# Substitutions in a nanobody against a DUF4258 domain-containing protein

The starting design is a 125-residue nanobody modelled against a DUF4258 domain-containing protein, possibly just one domain of it. All structures and binding effects here come from computation, not experiment.

Target sequence: MQRVRVTRNARKHRVSKHRIVAAMRHCGVPVIQEDGSLYYQGRDTSGRLTEVVAVEADDGDLIITHAMPKEWKR

Starting nanobody: QVQLVESGGGLVQTGGSLRLSCAASGRTSSLRAMGWFRQAPGKEREFVSSIILDDGRTFYANSVKGRFTISRDNAKNTVYLQMNSLKAEDTAVYYCAALTGKRKILERVRGVTYWGQGTQVTVSS

Co-folded model of the target and the binder:
């Protein structure tokens, strides 16, 4: 179980850490992007589909660099 | 010191399947993750798949997701790569890799602590 840290940039869309972790847990298996980052898409605690990007730091923590609701657009 | 030994490579037709195995021996208690990379002639070694040994979380390159499945047998210190729906583009030498230290997610060449010798996979039409 890795510690999760959320960057200032990732907070721009007002997705709380609790909702980020829920979306990651719901997604399960992320996609490894070309730059080595982890891409998740899953539903948070309220059922809102949420996109999350993370990287693993050298200390083993997961750094959330992006988090955005996906279904806010029609 | 850890040794990684791959097996299961070979020649297979497009659409076919192969299962690779990688057995780890030596000081295996230090391992955090194991996985697979591949290298086609004239190309850089690229990530294929990995698994975190203590909790079983899995990771895949986008090019193999849905076709390849990584699994582990911790009692045997062995990981497997089930490769289905094989394509000509999957032709490569497949290398087992292992990671130690504080990081758990094996996804890049520069993070690898131990490499196996490689096993050839050839997908023919």
């Amino acid at each position: 179980m890795q510690r999760v840290r959320v960057t200032r940039n990732a907070r721009k869309h007002r997705v709380s850490k609790h909702r980020i972790v829920a979306a990651m847990r719901h997604c399960g298996v992320p996609v490894i992007q070309e730059d080595g980052s982890l891409y998740y898409q899953g539903r948070d605690t309220s059922g809102r589909l949420t996109e999350v990007v993370a990287v693993e730091a050298d200390d083993g923590d997961l750094i959330i660099t992006h988090a955005m609701p996906k279904e806010w657009k029609r | 010191q850890v040794q990684l030994v791959e097996s299961g490579g070979g020649l297979v037709q497009t659409g076919g399947s192969l299962r690779l195995s990688c057995a780890a021996s030596g000081r295996t208690s230090s391992l955090r993750a194991m996985g697979w990379f591949r290298q086609a002639p004239g190309k850089e070694r690229e990530f294929v798949s990995s698994i975190i040994l203590d909790d079983g979380r899995t990771f895949y390159a986008n090019s193999v997701k849905g076709r390849f499945t990584i699994s582990r047998d911790n009692a045997k210190n062995t990981v497997y790569l089930q490769m289905n729906s094989l394509k000509a583009e999957d032709t490569a030498v497949y290398y087992c890799a292992a990671l130690t230290g504080k990081r758990k997610i094996l996804e890049r060449v520069r993070g690898v602590t131990y490499w196996g010798q490689g096993t050839q996979v050839t997908v023919s039409s």

Numbering runs sequentially along each chain, not by an antibody scheme.

The nanobody's F47, F59, Y60 and N62, from the framework and CDR2, cover a nonpolar target patch formed by V29, P30, V31, I32 and L38. Its R57 hydrogen-bonds to target Q2. In CDR3, the basic run K102, R103 and K104 lies along the target's acidic E56, D58 and D59, while I105 and E107 reach target L38 and I32, respectively.

Each round is compared with the reference, the best design up to that point.

## Round 1: D to S at position 55, F to L at position 59

Scoring against the target places this pair far below the reference in predicted binding. Binder D55 has no lasting contact, but F59 rests against target P30, I32 and L38. Leucine may cover that patch less well than a flat ring, although the variant cannot be placed reliably enough to check.

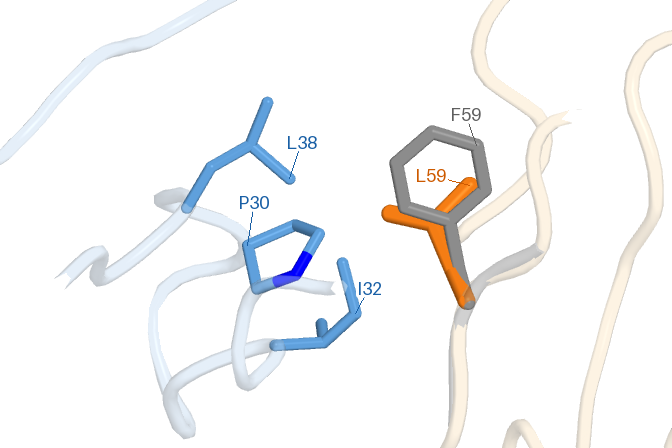
Binder F to L at position 59, overlaid on the earlier pose by target P30, I32 and L38, with the old side chain gray, the new orange and target residues blue. In every panel, a dashed line is a polar contact in that particular model; the text goes by what most predictions agree on, which may be fewer bonds.

## Round 2: F to W at position 59, R to Q at position 103

These substitutions render the binder much less potent in the prediction, and no dependable pose emerges. Tryptophan may be too bulky for the space F59 occupies. Glutamine removes the positive charge that binder R103 holds beside target E56 and D58. Either could be responsible.

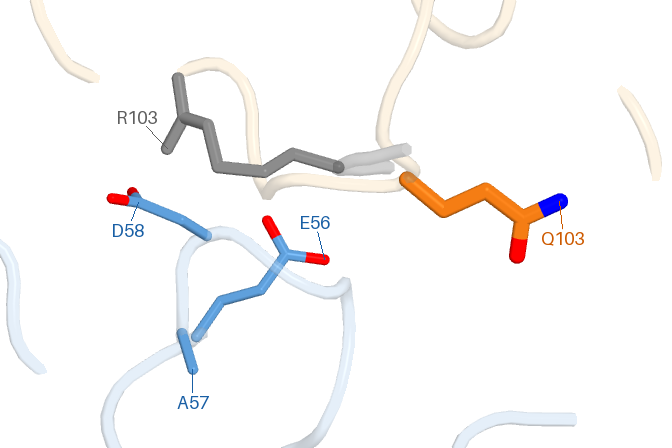
Binder R to Q at position 103, overlaid on the earlier pose by target E56, A57 and D58.

## Round 3: D to W at position 55, R to N at position 103

The change seems to hurt predicted binding badly. Asparagine is short and neutral, so it probably cannot replace arginine against target E56 and D58. With the pose uncertain, the large tryptophan at binder position 55 cannot be cleared of blame.

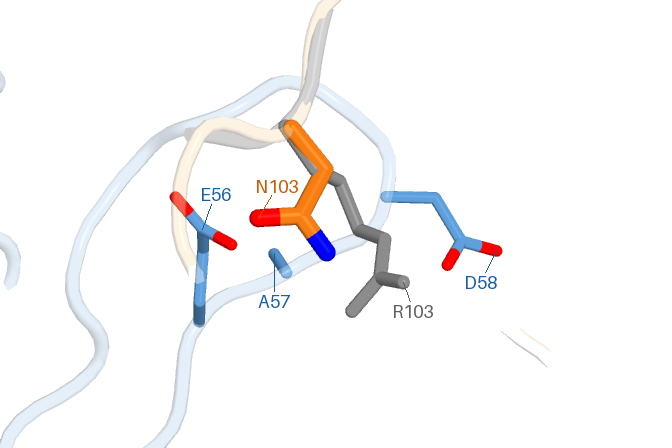
Binder R to N at position 103, overlaid on the earlier pose by target E56, A57 and D58.

## Round 4: T to P at position 58, E to G at position 107

This pair is worth a look, because it greatly improves predicted binding. Binder T58 only grazes target V29 and P30, whereas proline settles against V29. Glycine gives up most of E107's contact with target I32 and G36, but also removes a charge from nonpolar surroundings.

Elsewhere, binder Y60 gains a backbone-to-backbone hydrogen bond with target I32, and R103 reaches target A57, while R57 loses its bond to target Q2. Better packing, a stiffer CDR2 and charge removal could each contribute. The variant becomes the reference.

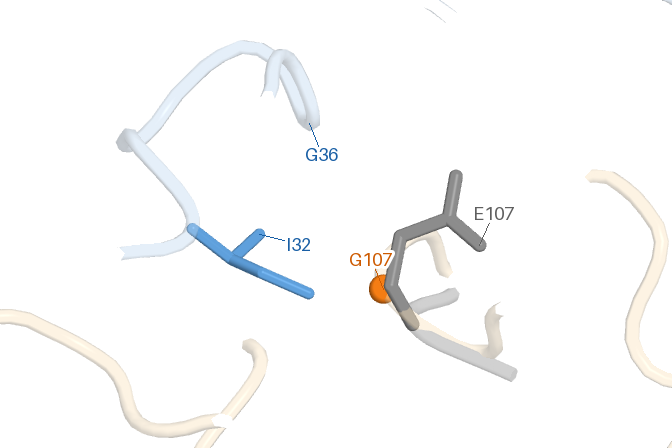
Binder E to G at position 107, by target I32 and G36.

## Round 5: P to R at position 58, L to Y at position 106

With these in place, the binder is expected to bind far worse, and its placement becomes unclear. Arginine replaces the compact proline against target V29 with a long, charged chain. Binder L106 only brushes target I32, and tyrosine may not fit there.

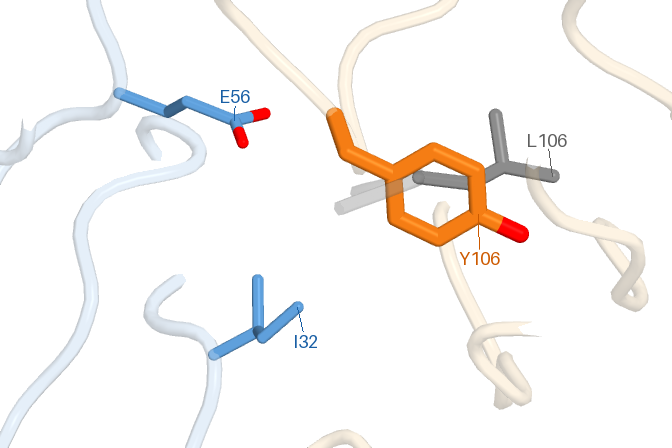
Binder L to Y at position 106, overlaid on the earlier pose by target I32 and E56.

## Round 6: F to S at position 59, I to V at position 105

Computed binding falls far below the reference, with no trustworthy pose. Both substitutions shrink nonpolar side chains: binder F59 lies on target P30 and I32, and I105 on target L38 and E56. Valine could keep I105's backbone hydrogen bond to E56, so lost packing is the likelier explanation.

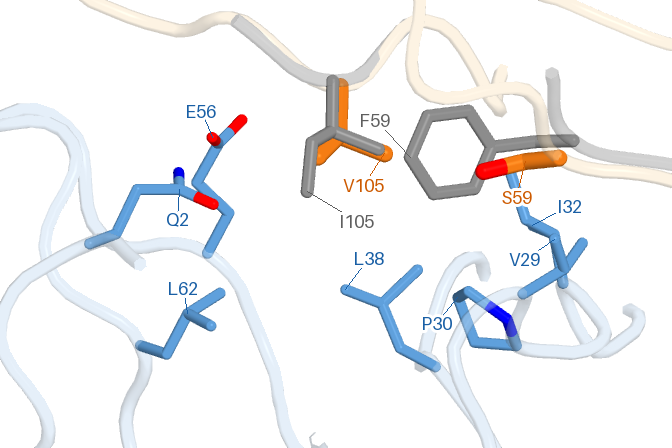
Binder F to S at position 59 and I to V at position 105, by target P30, I32, L38 and E56.

## Round 7: R to K at position 32, R to K at position 110

These substitutions render the binder neither appreciably more nor less potent in the model. Neither binder position, in CDR1 and CDR3 respectively, touches the target consistently before or after, and both keep their charge. The reference stays.

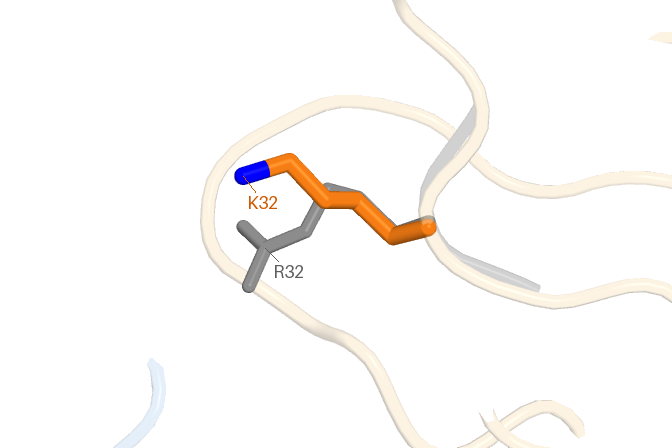
Binder R to K at position 32, with no target residue near enough to draw.

## Round 8: I to Q at position 52, G to Y at position 107

The change seems to do great harm to predicted binding, leaving the pose unresolved. Binder G107 sits lightly by target I32 and G36, where tyrosine may be too large. Binder I52 has no persistent target contact, but replacing it could disturb the shape of CDR2.

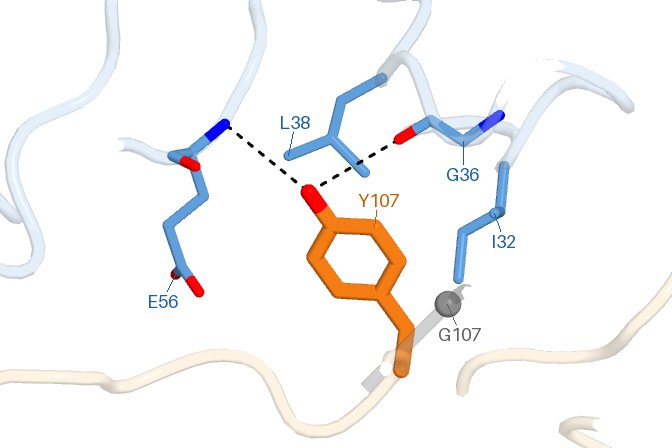
Binder G to Y at position 107, by target I32, G36, L38 and E56.

## Round 9: G to I at position 107, T to D at position 113

This pair merits a look, because it improves modelled binding. Isoleucine presses against target I32, which glycine hardly reaches, adding nonpolar contact without a charge. Binder position 113 stays clear of the target, so I107 is the likelier contributor, though it is not tested alone.

Binder R57 regains its hydrogen bond to target Q2, and K65 forms one with the backbone of target P30. In exchange, binder F59's contact and Y60's backbone bond with target I32 disappear, as does N62's contact with target V31. The variant becomes the reference.

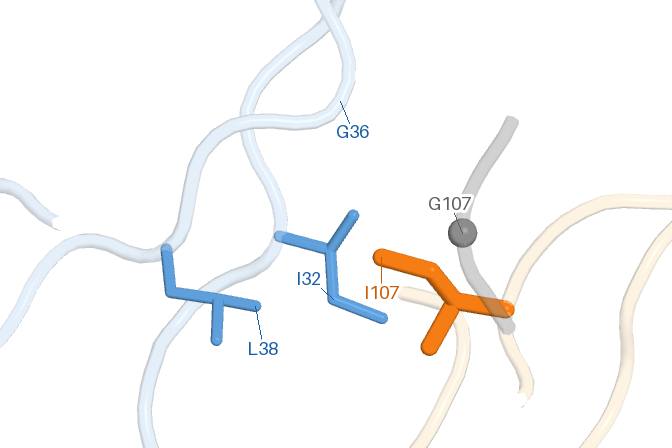
Binder G to I at position 107, by target I32, G36 and L38.

## Round 10: R to K at position 57, K to E at position 102

Carrying these substitutions, the binder plausibly binds much worse, according to the prediction. Binder K57 hydrogen-bonds to the backbone of target G28 instead of to Q2. Binder E102 still touches target D59, but now sets acid against acid. Repulsion is a reasonable suspect, especially as round 4 improves despite losing the Q2 bond.

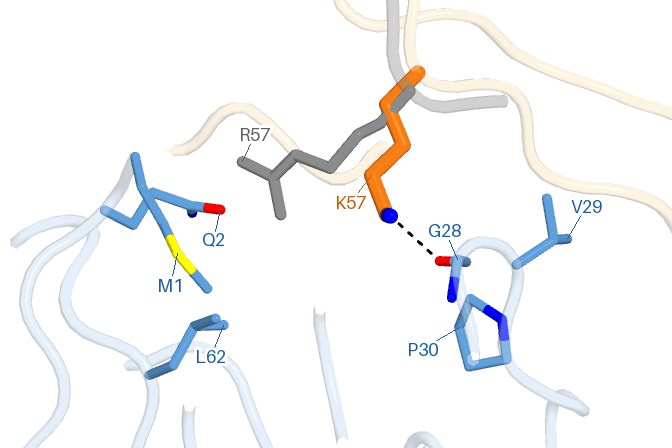
Binder R to K at position 57, by target Q2 and G28.

## Round 11: R to Y at position 57, R to K at position 103

Scoring places this variant's predicted binding far below the reference, without a reliable pose. Lysine keeps the charge beside target E56 and D58 but lacks arginine's broad, flat tip. That shape may matter, or tyrosine may fit poorly where binder R57 meets target Q2.

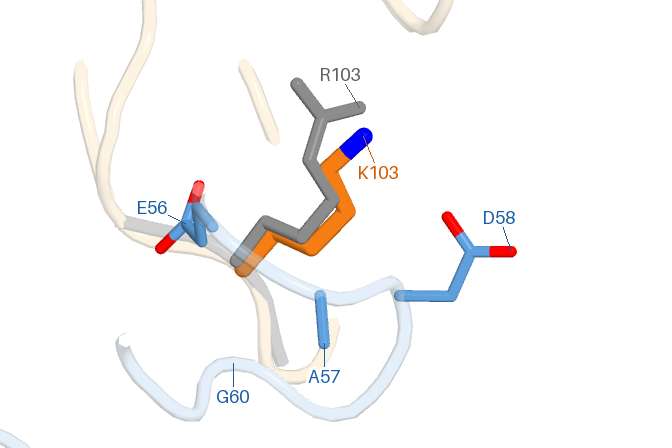
Binder R to K at position 103, by target E56, A57 and D58.

## Round 12: K to Y at position 102, R to N at position 103

These substitutions are predicted to render the binder far less potent. Together they remove the positive charges facing target E56, D58 and D59. The model no longer settles on a pose, consistent with this acidic stretch helping to anchor CDR3.

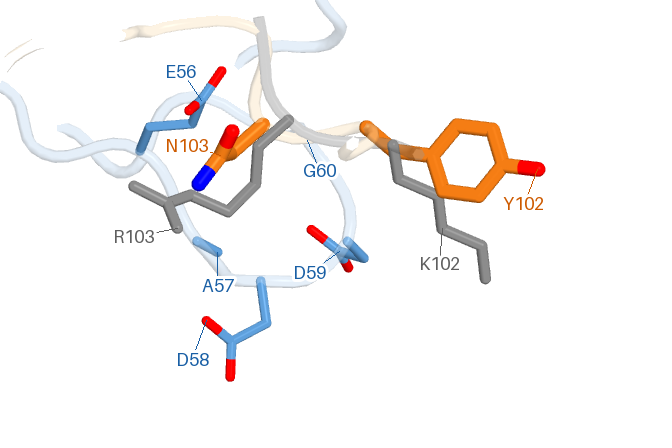
Binder K to Y at position 102 and R to N at position 103, overlaid on the earlier pose by target E56, D58 and D59.

## Round 13: F to M at position 59, R to G at position 103

The change seems to hurt computed binding severely, and placement is again doubtful. Methionine is nonpolar but lacks the rigid ring lying on target P30 and L38. Glycine leaves no side chain to meet target E56 and D58, and may loosen CDR3.

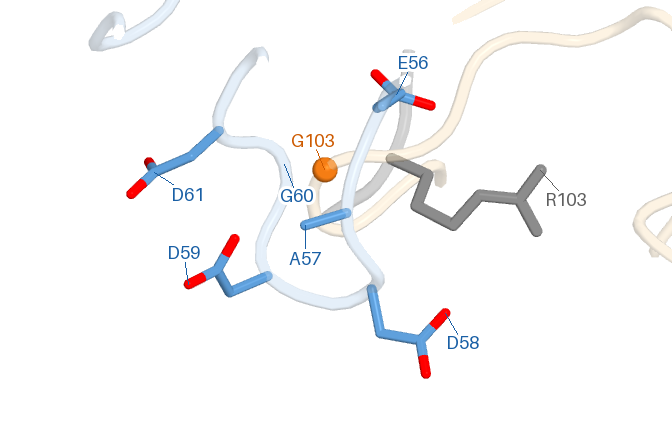
Binder R to G at position 103, overlaid on the earlier pose by target E56, D58 and D59.

## Round 14: F to R at position 59, K to R at position 104

This pair is worth a look, because it sharply impairs predicted binding. Binder K104 bonds to target E56 through its backbone, which arginine could also do. Charge introduced against nonpolar target P30 and L38 looks more damaging, but no credible pose is available to confirm this.

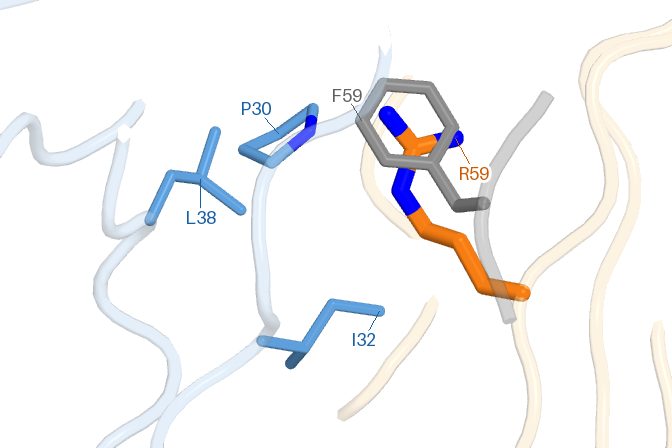
Binder F to R at position 59, by target P30, I32 and L38.

## Round 15: K to D at position 104, I to M at position 105

With these in place, the binder is expected to bind far worse. The pose shifts, and both residues trade their backbone hydrogen bonds with target E56 for bonds with target Q2. Aspartate may be repelled by the acidic stretch, and methionine does not keep I105's contact with target L38.

Binder F47 leaves target I32, P58 leaves target V29, and F59 meets target G28. Binder R57 loses target Q2 and lands beside the like-charged target R25. New hydrogen bonds apparently do not repay these losses.

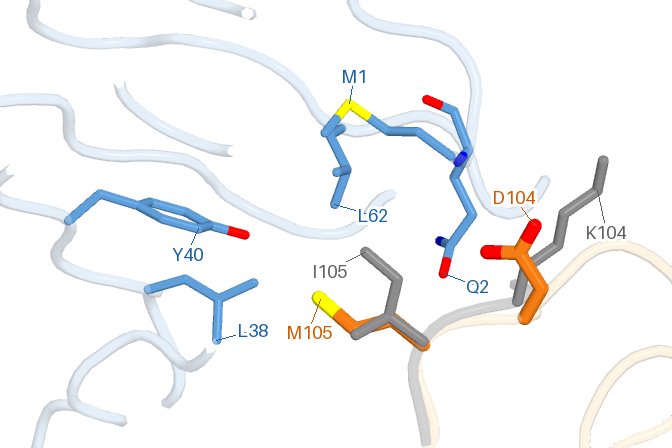
Binder K to D at position 104 and I to M at position 105, by target Q2 and L38, with the old binder overlaid on the new pose.

## Round 16: R to L at position 57, F to Q at position 59

In predicted binding, this variant scores far below the reference, and its pose is indeterminate. Leucine's side chain cannot hydrogen-bond to target Q2, while glutamine brings a polar group to target P30 and L38. Both plausibly mismatch their surroundings.

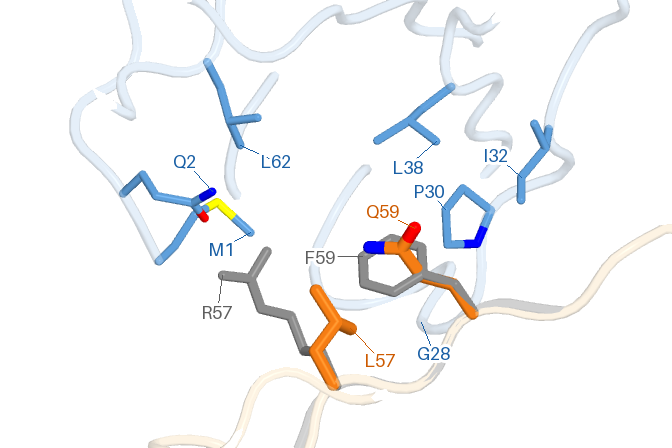
Binder R to L at position 57 and F to Q at position 59, overlaid on the earlier pose by target Q2, P30 and L38.

## The final design

The best design is the round 9 variant, carrying T to P at position 58, E to I at position 107 and T to D at position 113. Its interface is confidently modelled, and it is predicted to bind far better than the start.

Final nanobody: QVQLVESGGGLVQTGGSLRLSCAASGRTSSLRAMGWFRQAPGKEREFVSSIILDDGRPFYANSVKGRFTISRDNAKNTVYLQMNSLKAEDTAVYYCAALTGKRKILIRVRGVDYWGQGTQVTVSS

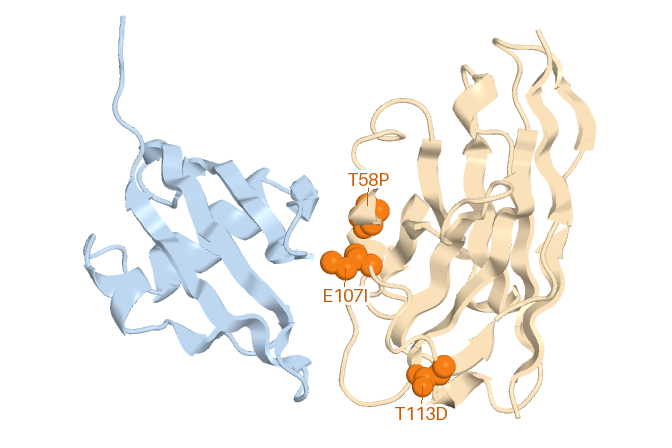
The final complex, with the target pale blue, the binder pale orange and side chains that differ from the start as orange spheres.

## What this target wants

Because substitutions come in pairs, single-position preferences remain inferences. Over target V29, P30, I32 and L38, the predictions favor close nonpolar packing from binder F47, P58, F59, Y60, I105 and I107. Every variant replacing F59 fares much worse, even with another aromatic. At binder position 107, glycine and isoleucine appear in improved designs, whereas tyrosine does not.

Along target E56, D58 and D59, the predictions favor basic K102 and R103, with the backbones of binder K104 and I105 bonded to E56. Every variant replacing R103 also fares much worse, even with lysine. Binder R57 and K65 add hydrogen bonds to target Q2 and the backbone of target P30, respectively.

The modelled results argue against acidic side chains at binder positions 102 and 104, polar or charged groups over the nonpolar patch, and changes that pull CDR3 away from target E56.